Interviewer: The target is a UspA domain-containing protein from Eubacteriales: MNQPSVVVCVTDQQSCVRLIHEGSRISVENSLPLYVLSVVPLKVAPRSCGEALEYLFSASREAGAEMTVFYHCDVLSTALSFIHKRNAAHVVLGQGSTADSSFIKGMMEGCGASIHVVDKNGSKTDYPTSARLDYNRGA

The starting nanobody, numbered sequentially, is: EVQLVESGGGLVQPGGSLRLSCVGSGRTIDYSFMGWYRQAPGQEPEFLARISQLGYTFYADSVKGRFTISRDLAKSTVYLQMDYLKPEDTAVYYCNAENFPRGEDAWGQGTQVTVSS

Here is the predicted structure of the unmutated complex.
């Protein structure tokens, strides 16, 4: 049985280091292991995203987190599979290009973790498990 | 093998201060979730403080504002600064390291802190 964890979902942008820092705060508050996940859509050329991913890999190592990168066309399904495999109790997401309502709704419906959304300014919106009742009834 | 060695314990008067040190082998401090605990005779171990690999900290309510966890990566050392010490702080103090990727959980031998007039 896997111990609970914190999973940080990042894109291939260096600014996502803010999400790793939030994951570290949650991990220290809850004494949980920290994982970083990036799902890169298949249409993205690997060379064009390599610098950002290398930067995030280094930031993940500094945080004591294992970083995993998948190249896949189904970003939500791949992320949810990883989240279940790691028994995530907390998931950290960025607001921006990946923070549309359908992705966040999919995460709410697909996992039992508390969800933390961090915007570009560092402001955080938290969706604890108890808030999921509304999503489950409305989905 | 992960090894942790605490030092800095001793006898101190009420209201005094001590700084505990924990030296870790290799790069343990860099990659580990580091913490301080204490145990008085006949009692359960009590969590005091922890520090993440990025330096974020979390404190037990009983010591918040009086104790400070910090580290010096160049010296492979984690510290616990203890201020305004009380007789109730008398215990053996332990350093702990958790390296989740390697599955390692290590404890030091402990250092005695005695607060008495």
């Amino acid at each position: 049985m896997n111990q609970p964890s914190v999973v940080v979902c990042v894109t291939d942008q260096q600014s996502c280091v803010r999400l790793i820092h939030e994951g570290s705060r949650i991990s220290v508050e809850n004494s949980l292991p920290l994982y970083v996940l990036s799902v890169v859509p298949l249409k993205v050329a690997p060379r064009s995203c390599g610098e950002a991913l290398e930067y995030l890999f280094s930031a993940s190592r500094e945080a004591g987190a294992e970083m995993t990168v998948f190249y896949h066309c189904d970003v939500l399904s791949t992320a949810l599979s990883f989240i279940h495999k790691r028994n995530a109790a907390h998931v950290v997401l960025g607001q921006g290009s990946t923070a549309d309502s359908s992705f966040i709704k999919g995460m709410m419906e697909g996992c039992g973790a508390s969800i933390h959304v961090v915007d570009k300014n560092g402001s955080k919106t938290d969706y604890p498990t108890s808030a999921r009742l509304d999503y489950n009834r409305g989905a | 093998e992960v090894q942790l060695v605490e030092s800095g314990g001793g006898l101190v008067q009420p209201g005094g201060s001590l700084r505990l040190s924990c030296v870790g082998s290799g790069r343990t401090i860099d990659y580990s979730f580091m913490g301080w605990y204490r145990q008085a005779p006949g009692q359960e171990p009590e969590f005091l403080a922890r520090i993440s690999q990025l330096g974020y900290t979390f404190y037990a309510d009983s010591v918040k504002g009086r104790f400070t966890i910090s580290r010096d990566l160049a010296k492979s050392t984690v510290y616990l600064q203890m201020d305004y010490l009380k007789p109730e702080d008398t215990a053996v103090y332990y350093c702990n390291a958790e390296n989740f990727p390697r599955g390692e959980d290590a404890w030091g031998q402990g250092t005695q802190v005695t607060v008495s007039s």

Where do they meet?

Designer: Mainly on the target's helical residues His21, Ser24, Arg25, Ser27, Val28, Glu29 and Arg61 to Ala63, plus neighboring loops and strands. The nanobody's CDR2 supplies most contacts. Every structure and binding effect here is computed, not measured.

Interviewer: Taking that design as the template, what about p.Tyr56Arg? Tyr56 hydrogen-bonds to the target's His21 and Arg25 and lies against Ser24.

Designer: It is predicted to weaken binding greatly, and no reliable pose emerges. Arginine probably suits this spot poorly, replacing a ring with a positive charge beside the target's Arg25.

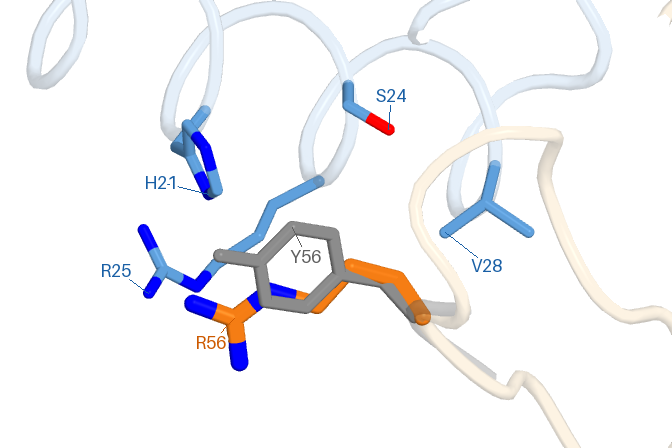
The p.Tyr56Arg site near target His21, Ser24 and Arg25, with the old side chain gray, the new orange and target residues blue. Throughout, dashed lines are the polar contacts of just the one model drawn; the text counts only contacts that most of the models share.

Interviewer: And p.Ile51Thr? Ile51 only grazes the target's Val28.

Designer: That mutant is expected to be a far weaker binder, with no dependable placement. So slight a contact doesn't explain it; perhaps isoleucine supports CDR2's shape.

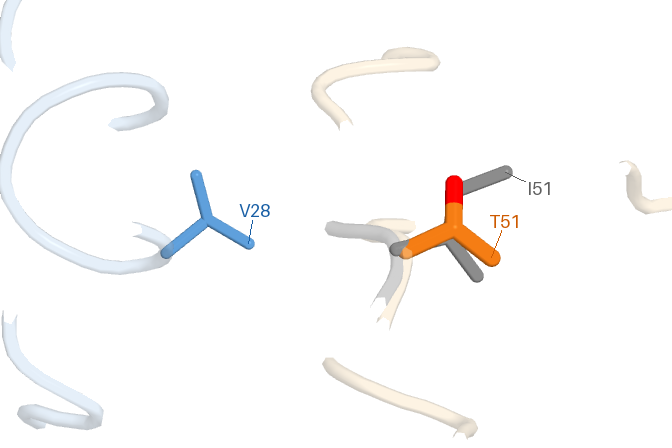
The p.Ile51Thr site beside target Val28.

Interviewer: What about p.Gln53Asn with p.Tyr56Leu? Gln53 rests on the target's Ala63 and Gly64, and Tyr56 spans His21 to Arg25.

Designer: Together they are predicted to weaken binding sharply, leaving the pose uncertain. Leucine cannot make tyrosine's hydrogen bonds, though either mutation could be responsible.

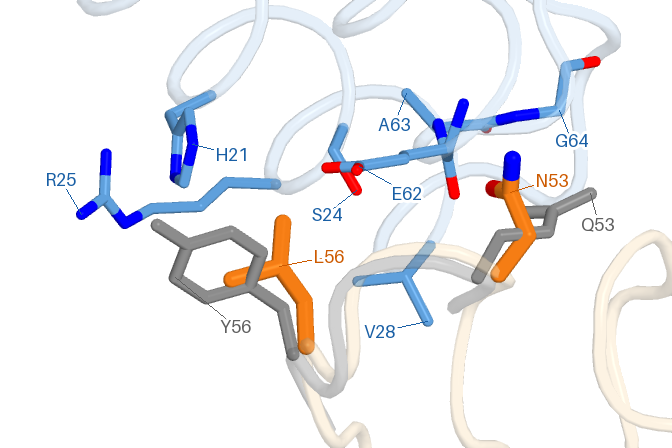
The p.Gln53Asn and p.Tyr56Leu sites near target His21, Arg25 and Ala63.

Interviewer: Take p.Thr28Gly, p.Phe33Asn and p.Phe58Ala. Thr28 has no steady partner; Phe33 covers the target's Ser27, Val28 and Ser31, and Phe58 its Val28 and Glu29.

Designer: Predicted binding is about unchanged, so the template stays. Asn33 hydrogen-bonds to Ser27, Ala58 keeps Glu29, and the binder's Gln53 and Glu98 gain hydrogen bonds. Tyr56 loses its bond to His21, so gains and losses may cancel.

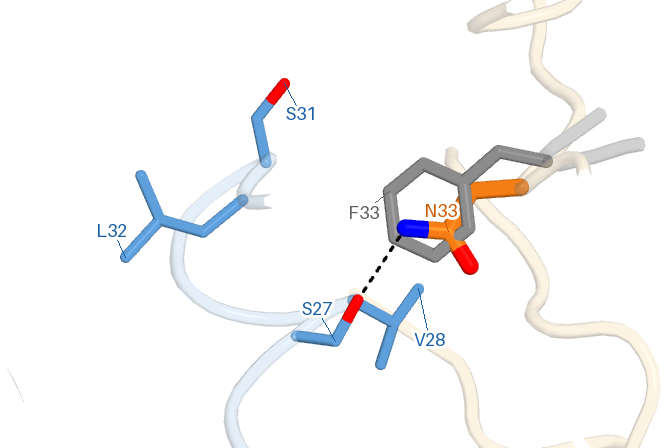
The p.Phe33Asn site near target Ser27, Val28 and Ser31.

Interviewer: How about p.Tyr31Arg with p.Ser32Ala? Tyr31 brushes the target's Arg61, while Ser32 has no regular contact.

Designer: This mutant is expected to be a stronger binder and becomes the template. Neither new residue touches the target consistently, so contacts don't explain the gain.

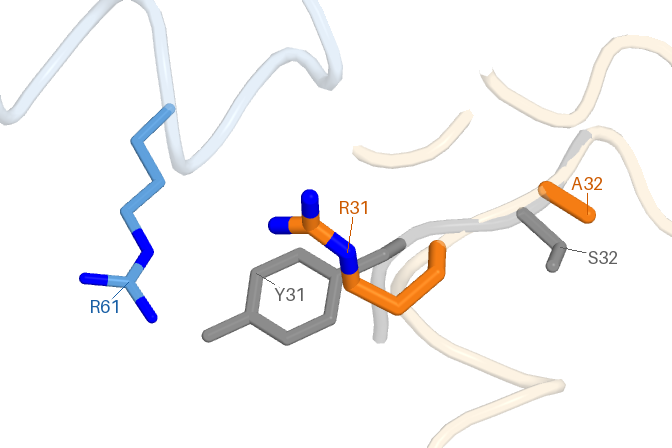
The p.Tyr31Arg and p.Ser32Ala sites near target Arg61.

Interviewer: And p.Arg50Tyr with p.Tyr56Thr? Arg50 hydrogen-bonds to the target's Val28 backbone and touches Ser31; Tyr56 bonds to His21 and Arg25.

Designer: The pair is predicted to weaken binding severely, without a credible pose. Two hydrogen-bonding side chains change at once, and threonine is probably too short to replace tyrosine.

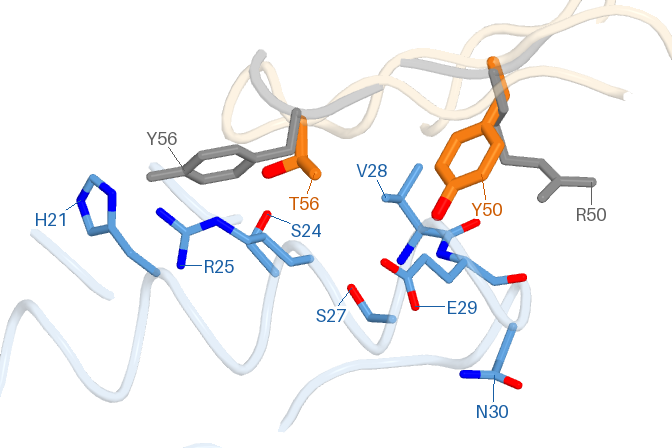
The p.Arg50Tyr and p.Tyr56Thr sites near target His21, Arg25 and Val28.

Interviewer: What of p.Arg31Tyr with p.Phe58Gln? Arg31 lacks a steady partner, and Phe58 now touches only the target's Glu29.

Designer: A much weaker binder is expected, with no settled pose. Undoing part of the earlier gain may contribute, but glutamine's effect can't be separated.

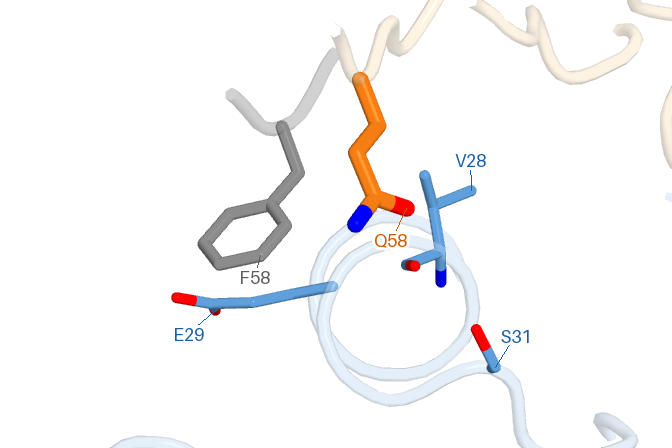
The p.Phe58Gln site near target Val28 and Glu29.

Interviewer: Suppose p.Phe33Gln alone replaces the ring covering the target's Ser27, Val28 and Ser31.

Designer: It is predicted to leave binding much the same, and isn't kept. The nanobody sits differently, with Gln33 hydrogen-bonding to the target's Thr68, so this says little about glutamine at the original site.

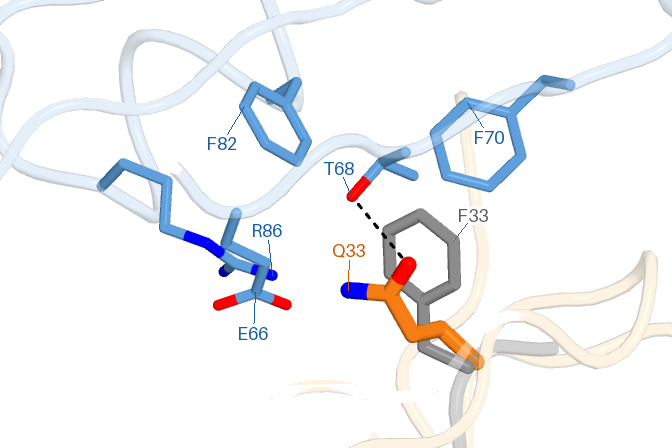
The p.Phe33Gln site near target Thr68 and Phe70.

Interviewer: Consider p.Arg27Gln, p.Tyr56Trp and p.Phe58Tyr. Arg27 has no stable contact, Tyr56 bonds to the target's His21 and Arg25, and Phe58 meets Glu29.

Designer: They are predicted to weaken binding. The pose shifts, putting Trp56 against the target's Phe57, Met67 and Val69, and Tyr58 against Glu66. The larger rings may not fit the original arrangement.

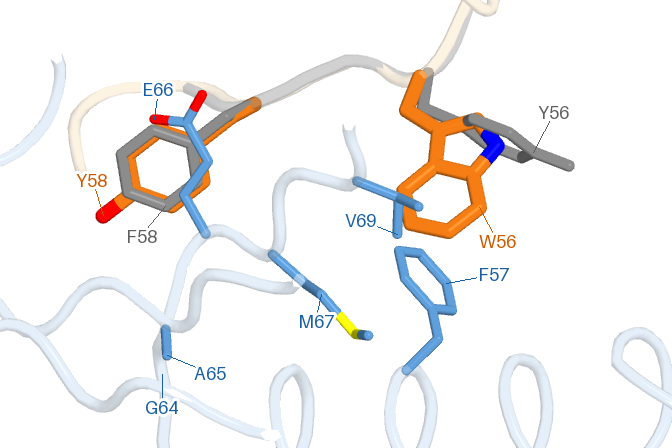
The p.Tyr56Trp and p.Phe58Tyr sites near target Phe57, Glu66 and Met67.

Interviewer: And p.Tyr56Leu with p.Phe58Met, replacing the rings at the target's His21, Arg25 and Glu29?

Designer: That is expected to be a far weaker binder, with no trustworthy pose. Greasy side chains probably can't replace tyrosine's combination of ring and hydroxyl, although methionine may share the blame.

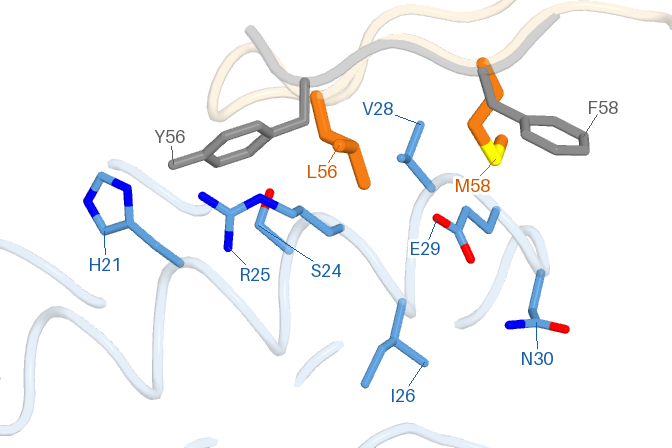
The p.Tyr56Leu and p.Phe58Met sites near target His21, Arg25 and Glu29.

Interviewer: What does p.Phe58Ala do alone, where the ring meets the target's Glu29?

Designer: It is predicted to strengthen binding and joins the template. Alanine still touches Glu29, suggesting that a methyl group suffices and the ring adds unhelpful bulk beside this charged residue.

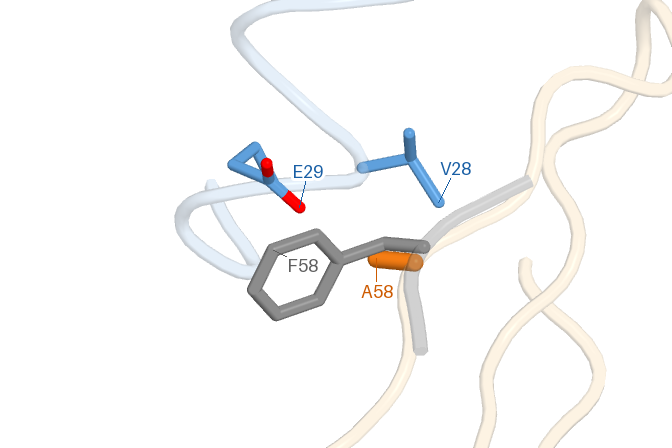
The p.Phe58Ala site near target Val28 and Glu29.

Interviewer: Now p.Phe33His with p.Ala58Trp? Phe33 lies over the target's Ser27, Val28 and Ser31, and Ala58 against Glu29.

Designer: A much weaker binder is expected. The nanobody moves, with His33 on the target's Thr68 and Phe70, and Trp58 along Gly64 to Glu66. Bulk at 58 is a plausible cause, though not isolated.

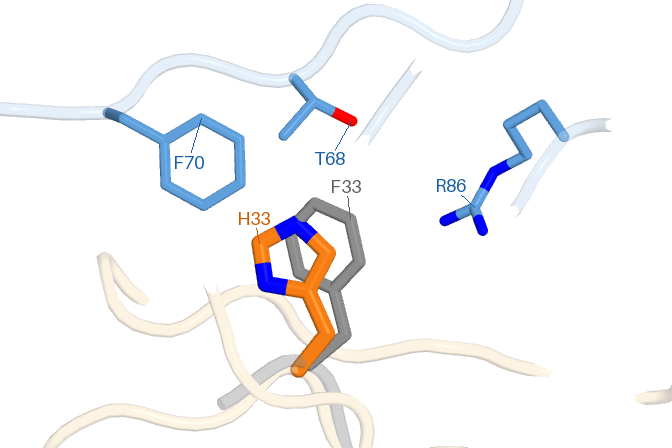
The p.Phe33His site near target Thr68 and Phe70.

Interviewer: And p.Phe33Asn by itself, on that same target patch of Ser27, Val28 and Ser31?

Designer: It is predicted to weaken binding greatly. Asn33 hydrogen-bonds to Ser27 but loses the packing on Val28 and Ser31, apparently a poor trade in this template.

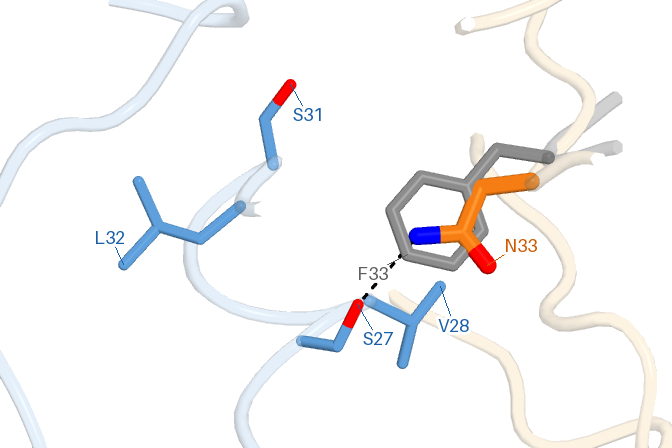
The p.Phe33Asn site near target Ser27, Val28 and Ser31.

Interviewer: What about p.Thr28Gly, p.Ile29Val and p.Pro101Val? Only Pro101 has steady contacts, with the target's Tyr35 and Glu66.

Designer: This mutant is expected to be a far weaker binder. Val101 loses both contacts, and the binder's Arg31 approaches the target's like-charged Arg61. Losing proline's packing and rigidity may matter, as may glycine's flexibility.

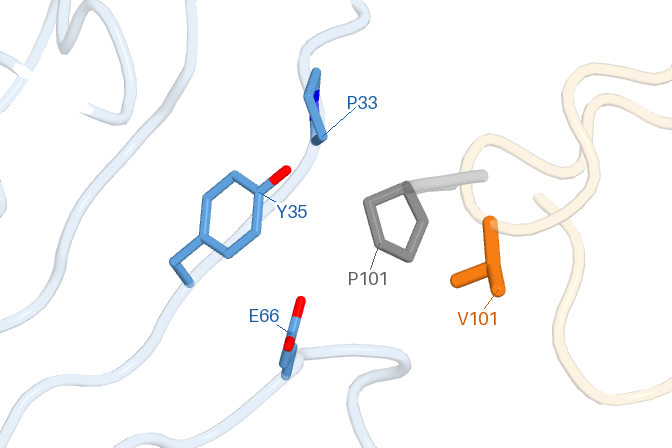
The p.Pro101Val site near target Tyr35 and Glu66.

Interviewer: Take p.Arg31Ser, p.Phe33Tyr and p.Phe100Trp. Arg31 has no fixed partner, Phe33 covers the target's Val28 patch, and Phe100 touches its Gln3 and Pro33.

Designer: They are predicted to weaken binding markedly, and the pose is unresolved. Enlarging both rings might crowd the interface, but no single cause stands out.

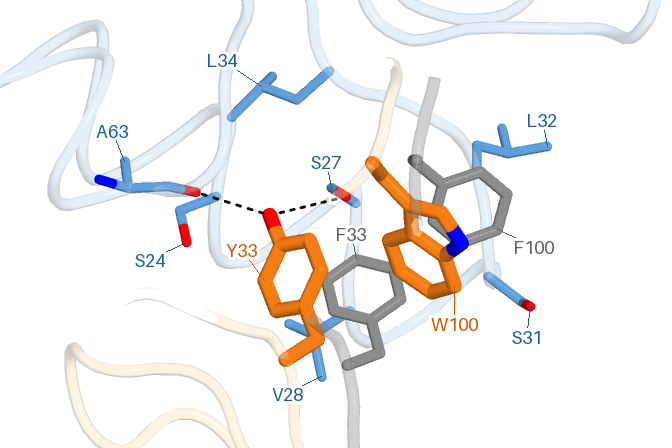
The p.Phe33Tyr and p.Phe100Trp sites near target Ser27, Val28 and Leu32.

Interviewer: How about p.Arg50Tyr with p.Leu54His? Arg50 bonds to the target's Val28 backbone; Leu54 nestles among His21, Ser24, Glu62 and Ala63.

Designer: Again a much weaker binder is expected, with no convincing placement. Tyrosine may miss the backbone bond, and polar histidine may fit leucine's niche poorly.

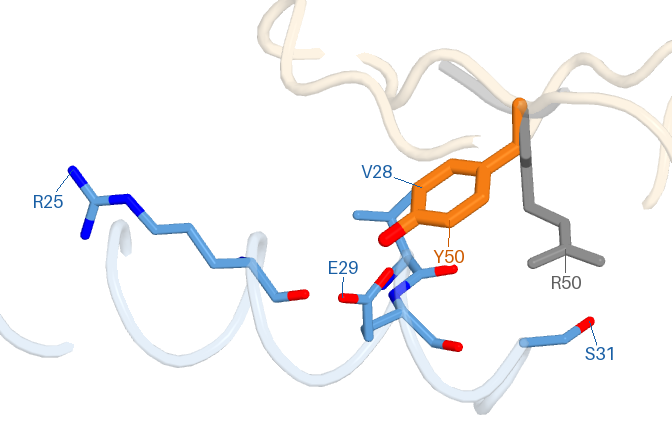
The p.Arg50Tyr site near target Val28 and Ser31.

Interviewer: And p.Leu54Phe, p.Tyr56Arg and p.Pro101Leu? Leu54 and Tyr56 share the target's His21 and Ser24, while Pro101 meets Tyr35 and Glu66.

Designer: The trio is predicted to weaken binding heavily, with no reliable pose. Arg56 alone has a similar predicted effect, so the other two can't be judged.

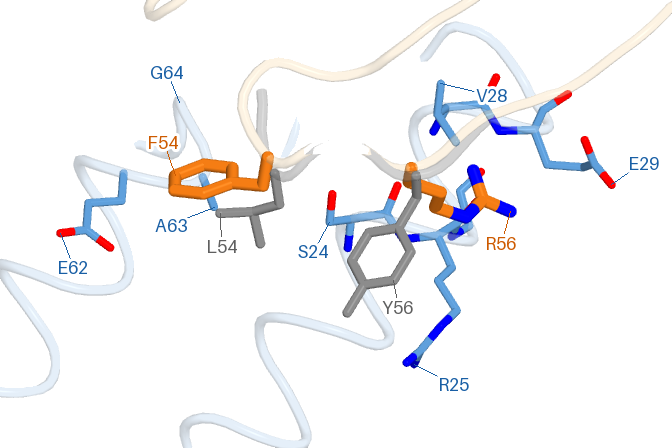
The p.Leu54Phe and p.Tyr56Arg sites near target Ser24, Arg25 and Glu62.

Interviewer: What about p.Ile29Val, p.Phe33Asn and p.Gln53Pro? Ile29 has no steady contact, Phe33 covers the target's Ser27, Val28 and Ser31, and Gln53 its Ala63 and Gly64.

Designer: This mutant is expected to be a stronger binder and becomes the template. Asn33 hydrogen-bonds to Ser27 while touching Val28, Pro53 rests on Ala63, and the binder's Glu98 reaches the target's Ser31. Proline may stiffen CDR2 so that asparagine sits better, but the gain belongs to the combination.

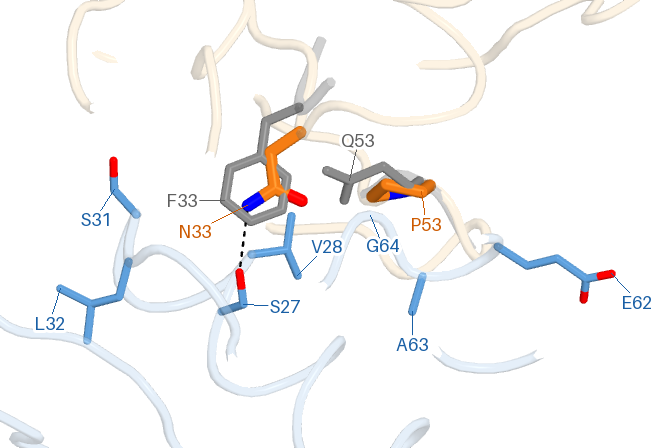
The p.Phe33Asn and p.Gln53Pro sites near target Ser27, Val28 and Ala63.

Interviewer: Which design is best overall?

Designer: That one, expected to be a far stronger binder than the start, with a confidently modelled interface. It carries p.Ile29Val, p.Tyr31Arg, p.Ser32Ala, p.Phe33Asn, p.Gln53Pro and p.Phe58Ala: EVQLVESGGGLVQPGGSLRLSCVGSGRTVDRANMGWYRQAPGQEPEFLARISPLGYTAYADSVKGRFTISRDLAKSTVYLQMDYLKPEDTAVYYCNAENFPRGEDAWGQGTQVTVSS

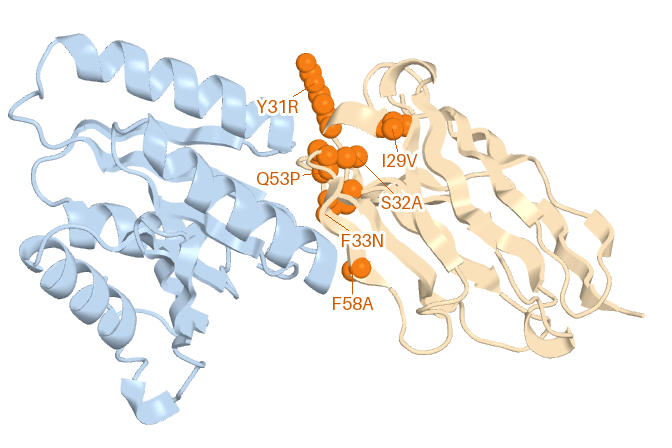
The final complex, with the target pale blue, the binder pale orange and changed side chains as orange spheres.

Interviewer: So what does this target want?

Designer: The predictions favor a largely preserved CDR2: Arg50 bonding to the target's Val28 backbone, Ser52 to Ser24, leucine at 54 between the helices, and tyrosine at 56 against His21 and Arg25. They favor hydrophobic Ile51 and a small alanine at 58. In CDR3, Glu98 bonds to the target's Ser31, Phe100 covers Pro33, and Pro101 seems worth keeping. The binder's Arg31 and Ala32 help as a pair, although Arg31 ends up near the target's Arg61. Asn33 appears in a better design only alongside Val29 and Pro53. Avoid introducing it alone, replacing Tyr56 or Arg50, putting threonine at 51, or adding bulk at 58.